The target is the CCZ1/INTU/HSP4 first Longin domain-containing protein from Rotaria.

Target sequence: MTSTNERIPSSIYLIDFFIYCPLLCEKEGQEERKILYYYPSDINLDRQIRTIGYCEGLVQFTETFGFDDPCETVHFQKTRLLFHKIENDICIAMTLHIPVIERKKDDKLITDYLDENINDRIMLPILKMSYRYFILQHGTMSTIIQQGGIEELRNVLKQYFDKANSMGSQPQKTQSI

Starting minibinder sequence: MSEAEELYEKILERYEEKLEEAEEEGNAALVQAYSMAIFMHKDVYASYGGDNEEVLAVYRELA

In silico complex, binder last:
Amino acid sequence: MTSTNERIPSSIYLIDFFIYCPLLCEKEGQEERKILYYYPSDINLDRQIRTIGYCEGLVQFTETFGFDDPCETVHFQKTRLLFHKIENDICIAMTLHIPVIERKKDDKLITDYLDENINDRIMLPILKMSYRYFILQHGTMSTIIQQGGIEELRNVLKQYFDKANSMGSQPQKTQSI
Amino acid sequence: MSEAEELYEKILERYEEKLEEAEEEGNAALVQAYSMAIFMHKDVYASYGGDNEEVLAVYRELA
């Protein structure tokens, strides 16, 4: 156990990992159809839909305003969203928790953010690589849809990524809702 | 060793070094990410070995 006077990074950890296709939602009220895969699966459906809608808007925003390179990371105060377009209209993404450190100095509470560029340089290539390994094992998602339909793709993604994500699991830090 | 086996081992060693570094830093996201990468890397090689040109091409890029 560390003392209360030391800088203690709580941990950078994975909040979610998801794959979605906006084109699967053809009319209002069908937003859940965009979801091809969502980890962890126990996040309630309304949150999944909200997260995917937010990511979809960011992807669309970055494409509309013509950044020099594709924008694939967005930094928020306590989270970092990484996303990558992998096949026509299919996106893979993850959200990371970025802890802050609060300490007392001269009767003031000072908030320090972990100064890590690690997320942009390391985690995004790993996200992209997870797709590369997937297609080596299963072929492209488009091909799976052509041969077995969208539900077959959802089943293949669940089998594959549930295994991959569970192999990477560590005991999660307890967080209040 | 074949080229594929050499590249497989080189990539695996790199992931394992990075995993160890992440563990020392207490970076749970990287521990999970590199553990996932190691799993997927081994799974592909177990399925296809060194005789699949698509696997070999990916390994050349990753190396």

All structures and effects on binding described here are computed predictions, not laboratory measurements.

## Trial 1: Q32H

Q32, in the binder's second helix, rests against target L14 and G168 and hydrogen-bonds to the backbone of N165. Owing to Q32H, the complex is predicted to strengthen greatly, and this design becomes the baseline.

The histidine touches target L14, Y39, N165, G168 and S169, with hydrogen bonds to N165 and the backbone of G168. Nearby, binder S35 gains contact with target M167, and binder M36 with target F17. The ring probably suits this site because it offers a broad packing surface and polar nitrogens together.

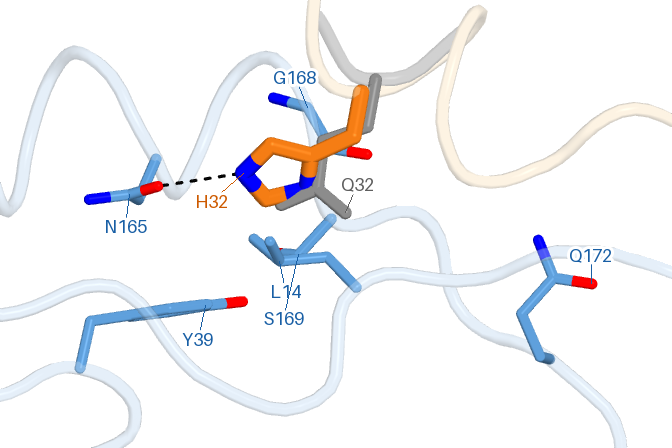
Q32H beside target L14, Y39, N165, G168 and S169, with the old side chain in gray, the new one in orange and target residues in blue. Only one of the repeated predictions is pictured each time, with dashes for its possible hydrogen bonds; some don't hold up in repeat predictions, and the text doesn't count them.

## Trial 2: Y48S

Binder Y48, late in the second helix, hydrogen-bonds to the backbone of target L136. As a result of Y48S, predicted affinity is neither gained nor lost to any real degree, so the baseline stays.

Serine makes no lasting contact with the target, which suggests that the tyrosine's bond contributes little.

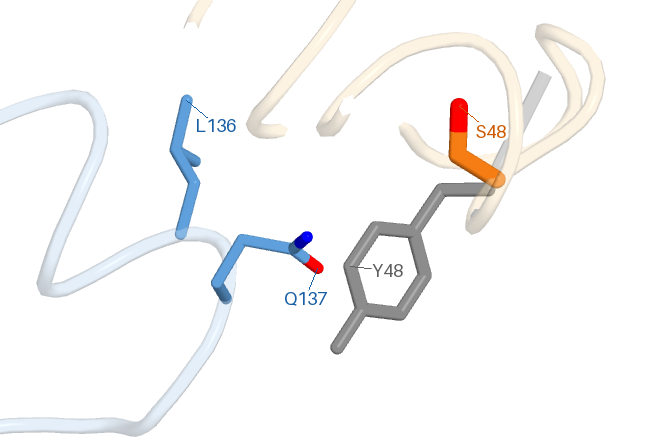
Y48S with target L136 and Q137.

## Trial 3: Y15W

In the binder's first helix, Y15 lies against target M129 and hydrogen-bonds to Y133. The Y15W mutant is expected to bind much as the baseline does, and is not kept.

Tryptophan touches both target residues without the hydrogen bond. Binder M40 also gains contact with target A164, and binder L62 with target Y133. Either the added packing offsets the lost bond, or neither matters much.

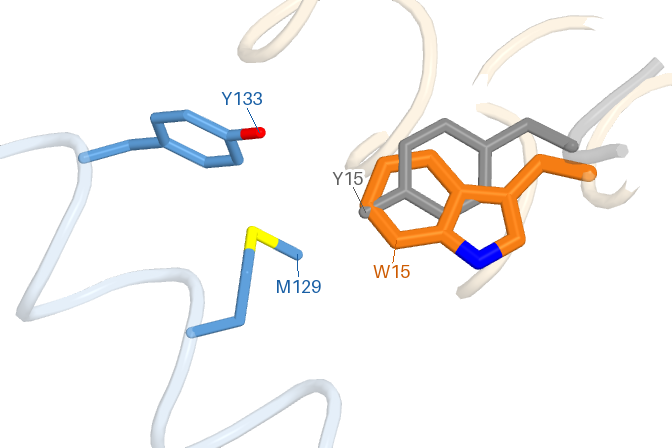
Y15W with target M129 and Y133.

## Trial 4: N27L

N27, in the loop before the binder's second helix, hydrogen-bonds to target N119. Within the binder, the N27L replacement does not appreciably alter predicted affinity, and N27 stays.

Leucine only grazes target S11, I12 and I118, while binder L30 picks up contact with I118. A polar link seems to have been traded for light nonpolar contact of similar worth.

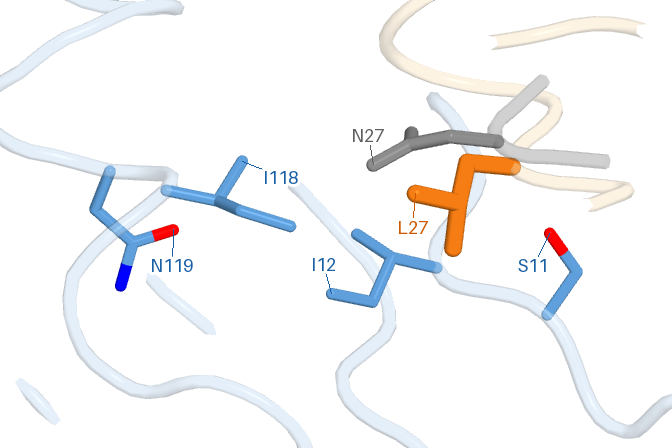
N27L with target S11, I12, I118 and N119.

## Trial 5: S35A

Binder S35, in the second helix, sits against target M167. With S35A, the modelled complex stays about as stable as before, and the baseline is unchanged.

Alanine keeps the same contact, so the serine hydroxyl appears unnecessary beside this nonpolar neighbor.

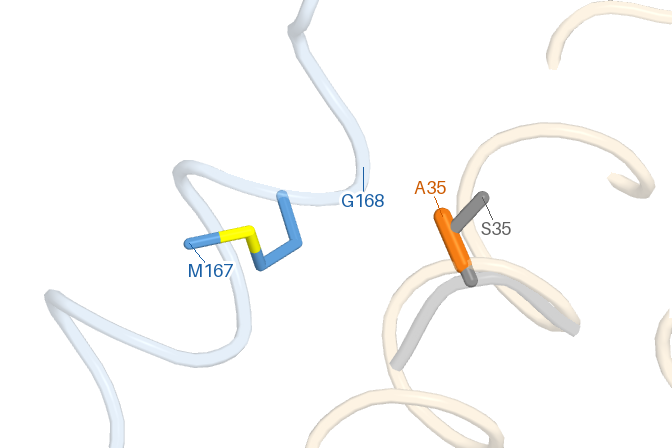
S35A with target M167 and G168.

## Trial 6: S47I

S47, late in the binder's second helix, hydrogen-bonds to target Q137. As a result of S47I, predicted affinity falls, so serine is retained.

Isoleucine presses against Q137 but cannot hydrogen-bond through its side chain. The cost may come from the missing bond or from placing a bulky, nonpolar group beside a polar amide. Binder Y15 also loses contact with target M129, but it does so with Y48S and N27L too, at no evident cost.

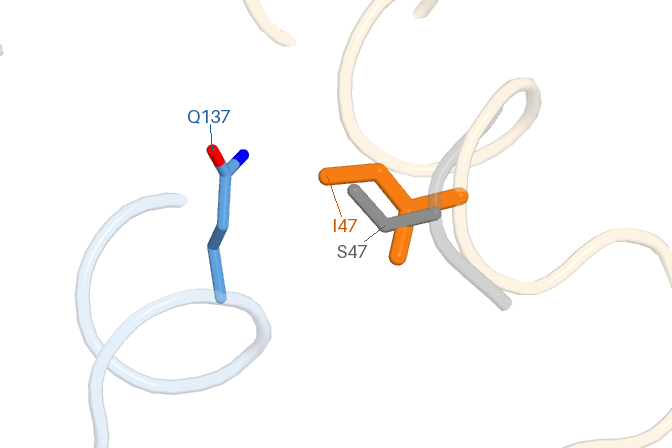
S47I with target Q137.

## Trial 7: M36N

In the middle of the binder's second helix, M36 nestles against target F17, A164 and N165. The M36N mutant is predicted to bind far less avidly than the baseline, and is set aside.

Asparagine still touches A164 and hydrogen-bonds to target N165 and the backbone of G168. It no longer reaches F17, however, and binder S35 parts from target M167. The new bonds probably cannot repay the loss of hydrophobic packing and the cost of stripping water from an amide.

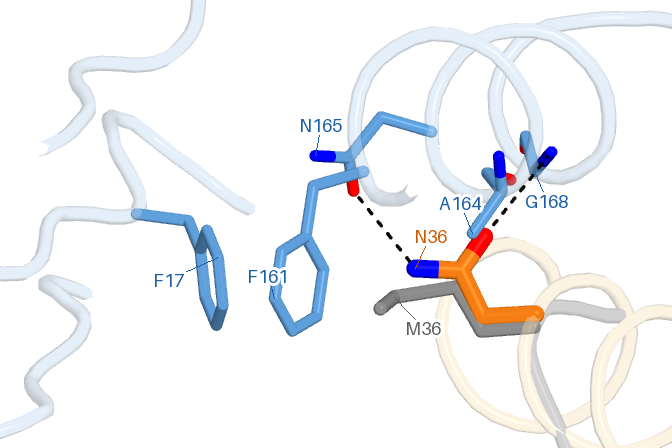
M36N with target F17, F161, A164, N165 and G168.

## Trial 8: S35V

This replacement puts a branched side chain at binder S35, which touches target M167. Within the binder, S35V leaves computed affinity about where it was, and is not adopted.

Valine reaches target G168 and Q172 as well as M167. Since serine, alanine and valine fare alike, the extra contacts are probably of little value.

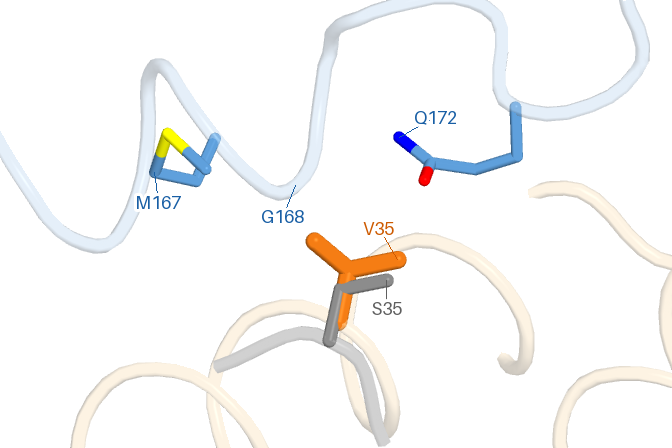
S35V with target M167, G168 and Q172.

## Trial 9: Y15F

Y15F removes the hydroxyl from binder Y15, which contacts target M129 and hydrogen-bonds to Y133. The complex is predicted to hold together much as before, and tyrosine stays.

Phenylalanine keeps the M129 contact, and binder L62 now meets target Y133. Taken with Y15W, this suggests that the hydrogen bond is dispensable, at least while an aromatic ring remains.

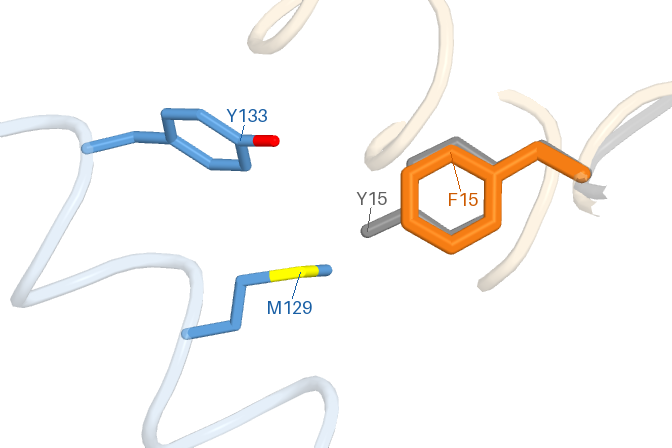
Y15F with target M129 and Y133.

## Trial 10: Y48I

Isoleucine takes the place of binder Y48, a hydrogen-bond partner of the target's L136 backbone. As a result of Y48I, modelled affinity shows no clear gain or loss, and the baseline stands.

The new side chain leans on target L136 and Q137 without bonding. It fares like serine, which has no stable contact, so packing here seems to add little.

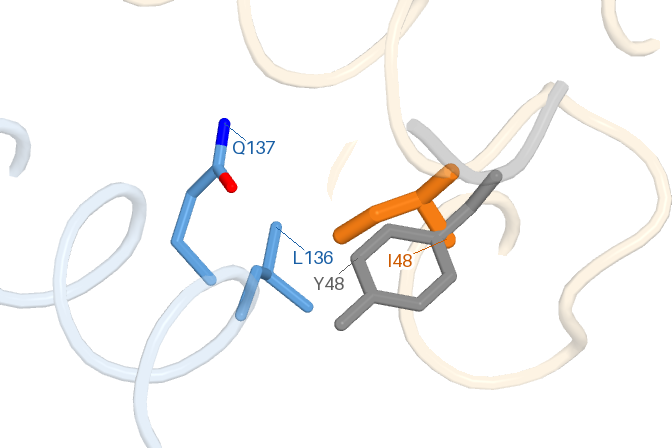
Y48I with target L136 and Q137.

## Trial 11: Y48T

Binder Y48, with its bond to the backbone of target L136, now gives way to a small, polar, branched residue. The Y48T mutant is expected to bind about as well as the baseline, which is retained.

Threonine has no consistent contact with the target. Farther away, binder M40 gains target A164, while binder Y15 and S35 lose target M129 and M167, respectively. Again, position 48 appears to carry little of the interaction.

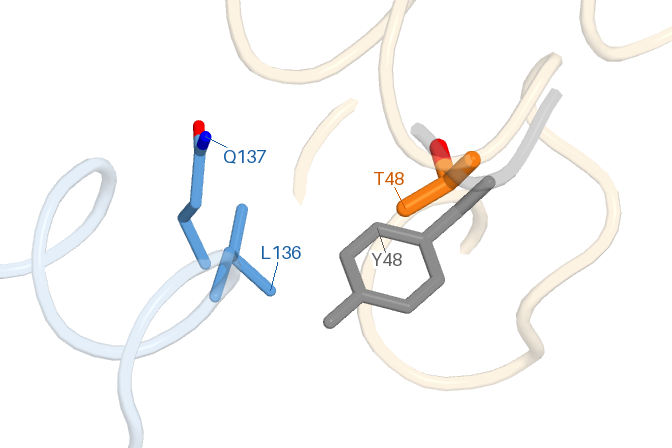
Y48T with target L136 and Q137.

## Trial 12: Y34R

Y34, in the binder's second helix, lies against the hydrophobic target residues I122 and I126. Within the binder, the Y34R replacement makes little difference to predicted affinity, and is not carried forward.

Arginine only brushes the two isoleucines, while binder Y48 gains packing and a backbone hydrogen bond with target Q137. The ring may be expendable because neighboring binder residues L30 and A33 also cover this hydrophobic patch.

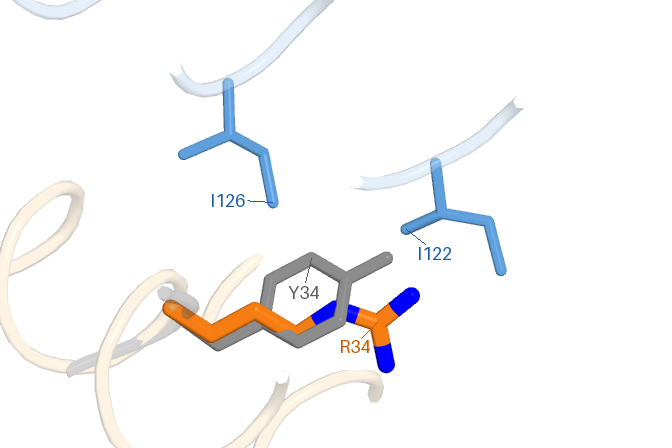
Y34R with target I122 and I126.

## Trial 13: D43A

Binder D43, in the second helix, hydrogen-bonds to target Q137. After D43A, the computed complex remains about as strong, and the baseline keeps its aspartate.

Alanine scarcely reaches Q137. The bonds from binder S47 to Q137 and from binder Y48 to the target's L136 backbone also disappear. These polar links therefore look dispensable, which hints that S47I suffers more from its nonpolar bulk than from its missing bond.

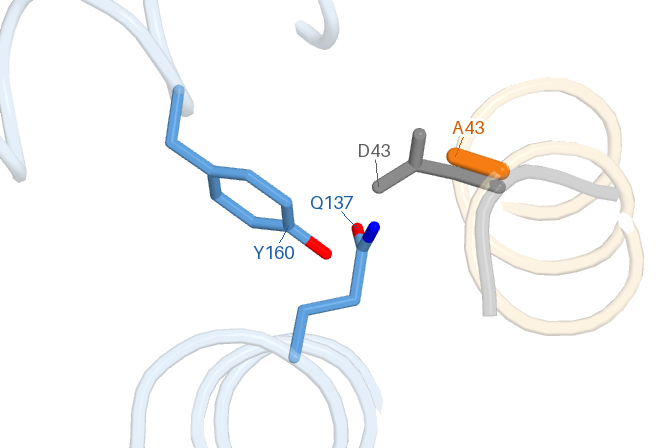
D43A with target Q137 and Y160.

## Trial 14: M36H

Histidine replaces binder M36, whose flexible side chain contacts target F17, A164 and N165. As a result of M36H, a great deal of predicted affinity is lost, and methionine stays.

The ring touches target F17, F161 and A164 and hydrogen-bonds to S130 and N165, while binder M40 gains contact with F161 and A164. These contacts alone do not explain the drop. Because asparagine and histidine both fare poorly despite forming bonds, the site probably prefers a pliable, nonpolar occupant.

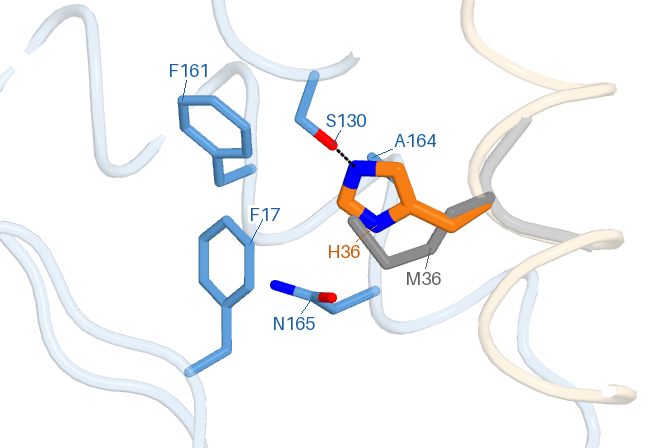
M36H with target F17, S130, F161, A164 and N165.

## Trial 15: H32F

Binder H32 touches target L14, Y39, N165, G168 and S169, and hydrogen-bonds to N165 and the G168 backbone. The H32F mutant is predicted to bind much less avidly than the baseline, and is dropped.

Phenylalanine contacts only L14 and N165 and forms neither bond. Binder N27 also loses its bond to target N119, and binder M36 its contact with target N165. An aromatic ring alone seems insufficient, probably because the site relies on histidine's nitrogens and smaller size.

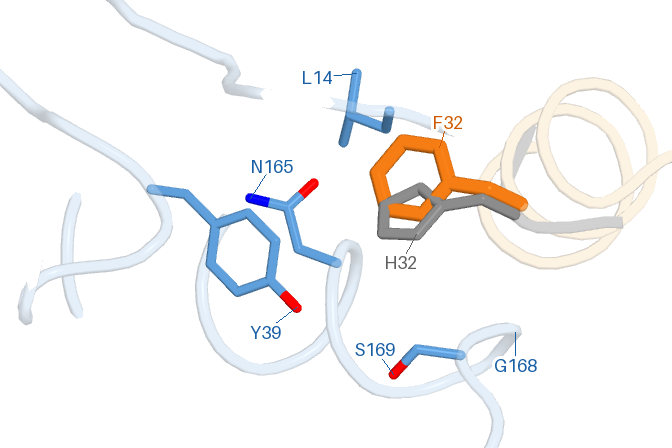
H32F with target L14, Y39, N165, G168 and S169.

## Trial 16: H32N

A short amide replaces binder H32, which bridges from target L14 and Y39 to N165, G168 and S169. Within the binder, the H32N replacement sharply decreases predicted affinity, so histidine remains.

Asparagine keeps the G168 backbone bond and touches G168 and S169, but loses L14, Y39 and N165. Binder A28 also gives up its backbone bond to target I12 and its contact with Y13. Comparison with glutamine, phenylalanine and asparagine suggests that histidine's advantage lies in combining shape with hydrogen bonding.

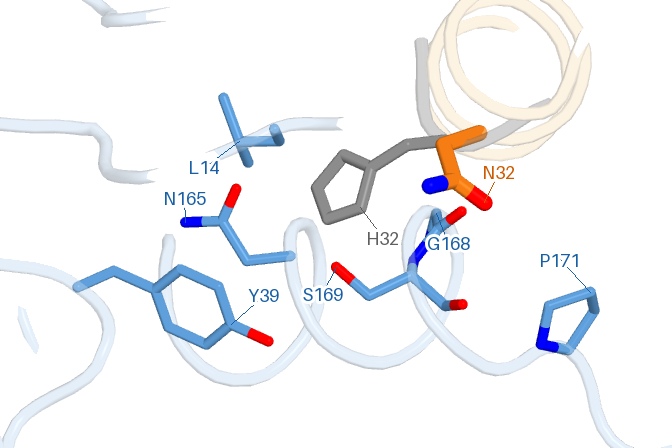
H32N with target L14, Y39, N165, G168 and S169.

## Trial 17: Y48P

Proline replaces binder Y48, which bonds to the backbone of target L136. With Y48P, the complex is predicted to stay about as stable, and the baseline is kept.

Proline finds no regular partner on the target. Binder V55 loses contact with target L136, and binder N27 its bond to target N119. Proline often disrupts helices, but may be tolerated this late in one.

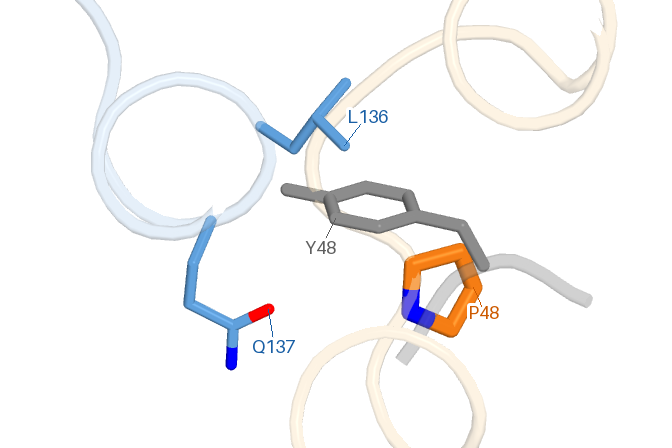
Y48P with target L136 and Q137.

## Trial 18: A37L

A37, midway along the binder's second helix, makes only faint contact with target M129 and Y133. As a result of A37L, predicted affinity is gained, and the replacement joins the baseline.

Leucine settles against target I126, M129 and Y133. Binder M40 gains contact with target F161, and binder V44 gains packing and a backbone hydrogen bond with target Q137. The binder-to-target links from Y15 to M129, D43 to Q137 and Y48 to L136 are lost. The likely benefit is that leucine fills hydrophobic space that alanine leaves empty.

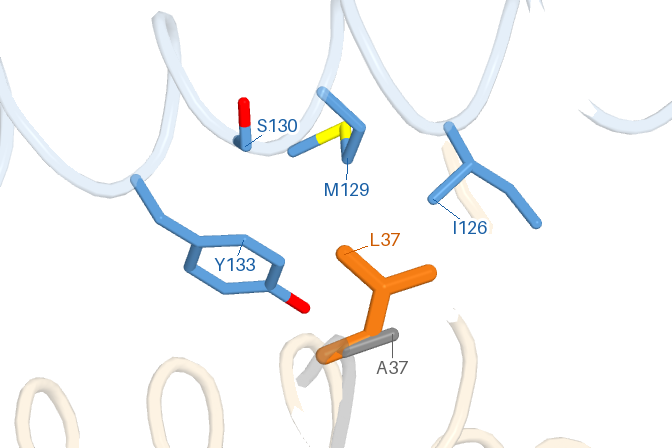
A37L with target I126, M129, S130 and Y133.

## The final design

The best design carries Q32H and A37L, and is predicted to bind far better than the starting one, with a confidently modelled interface.

Final sequence: MSEAEELYEKILERYEEKLEEAEEEGNAALVHAYSMLIFMHKDVYASYGGDNEEVLAVYRELA

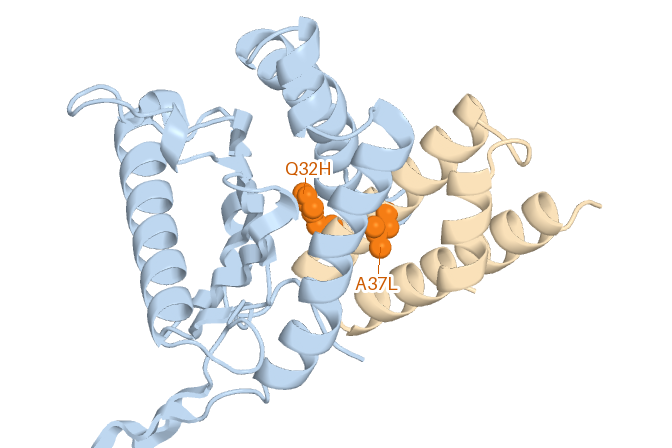
The whole final complex, with the target in pale blue, the binder in pale orange and the side chains introduced by Q32H and A37L as orange spheres.

## What this target wants

The predictions favor an interface built on the binder's second helix, especially positions 32, 36 and 37. At 32 they favor histidine, which packs against target L14 and Y39 while bonding to N165 and G168. At 36 they favor flexible, nonpolar methionine beside target F17 and A164. At 37 they favor the hydrophobic reach of leucine toward target I126, M129 and Y133.

Binder A28 and A29 add backbone bonds to target I12, and binder L30, A33, F39, M40, H41 and V44 extend the contact surface, though no trial tests their importance. Binder positions 15, 27, 34, 35, 43 and 48 tolerate the replacements tried without clear benefit.

The predictions argue against glutamine, phenylalanine or asparagine at 32, polar asparagine or histidine at 36, and isoleucine at 47. They favor matching each side chain to its local surroundings over simply adding hydrogen bonds or contacts.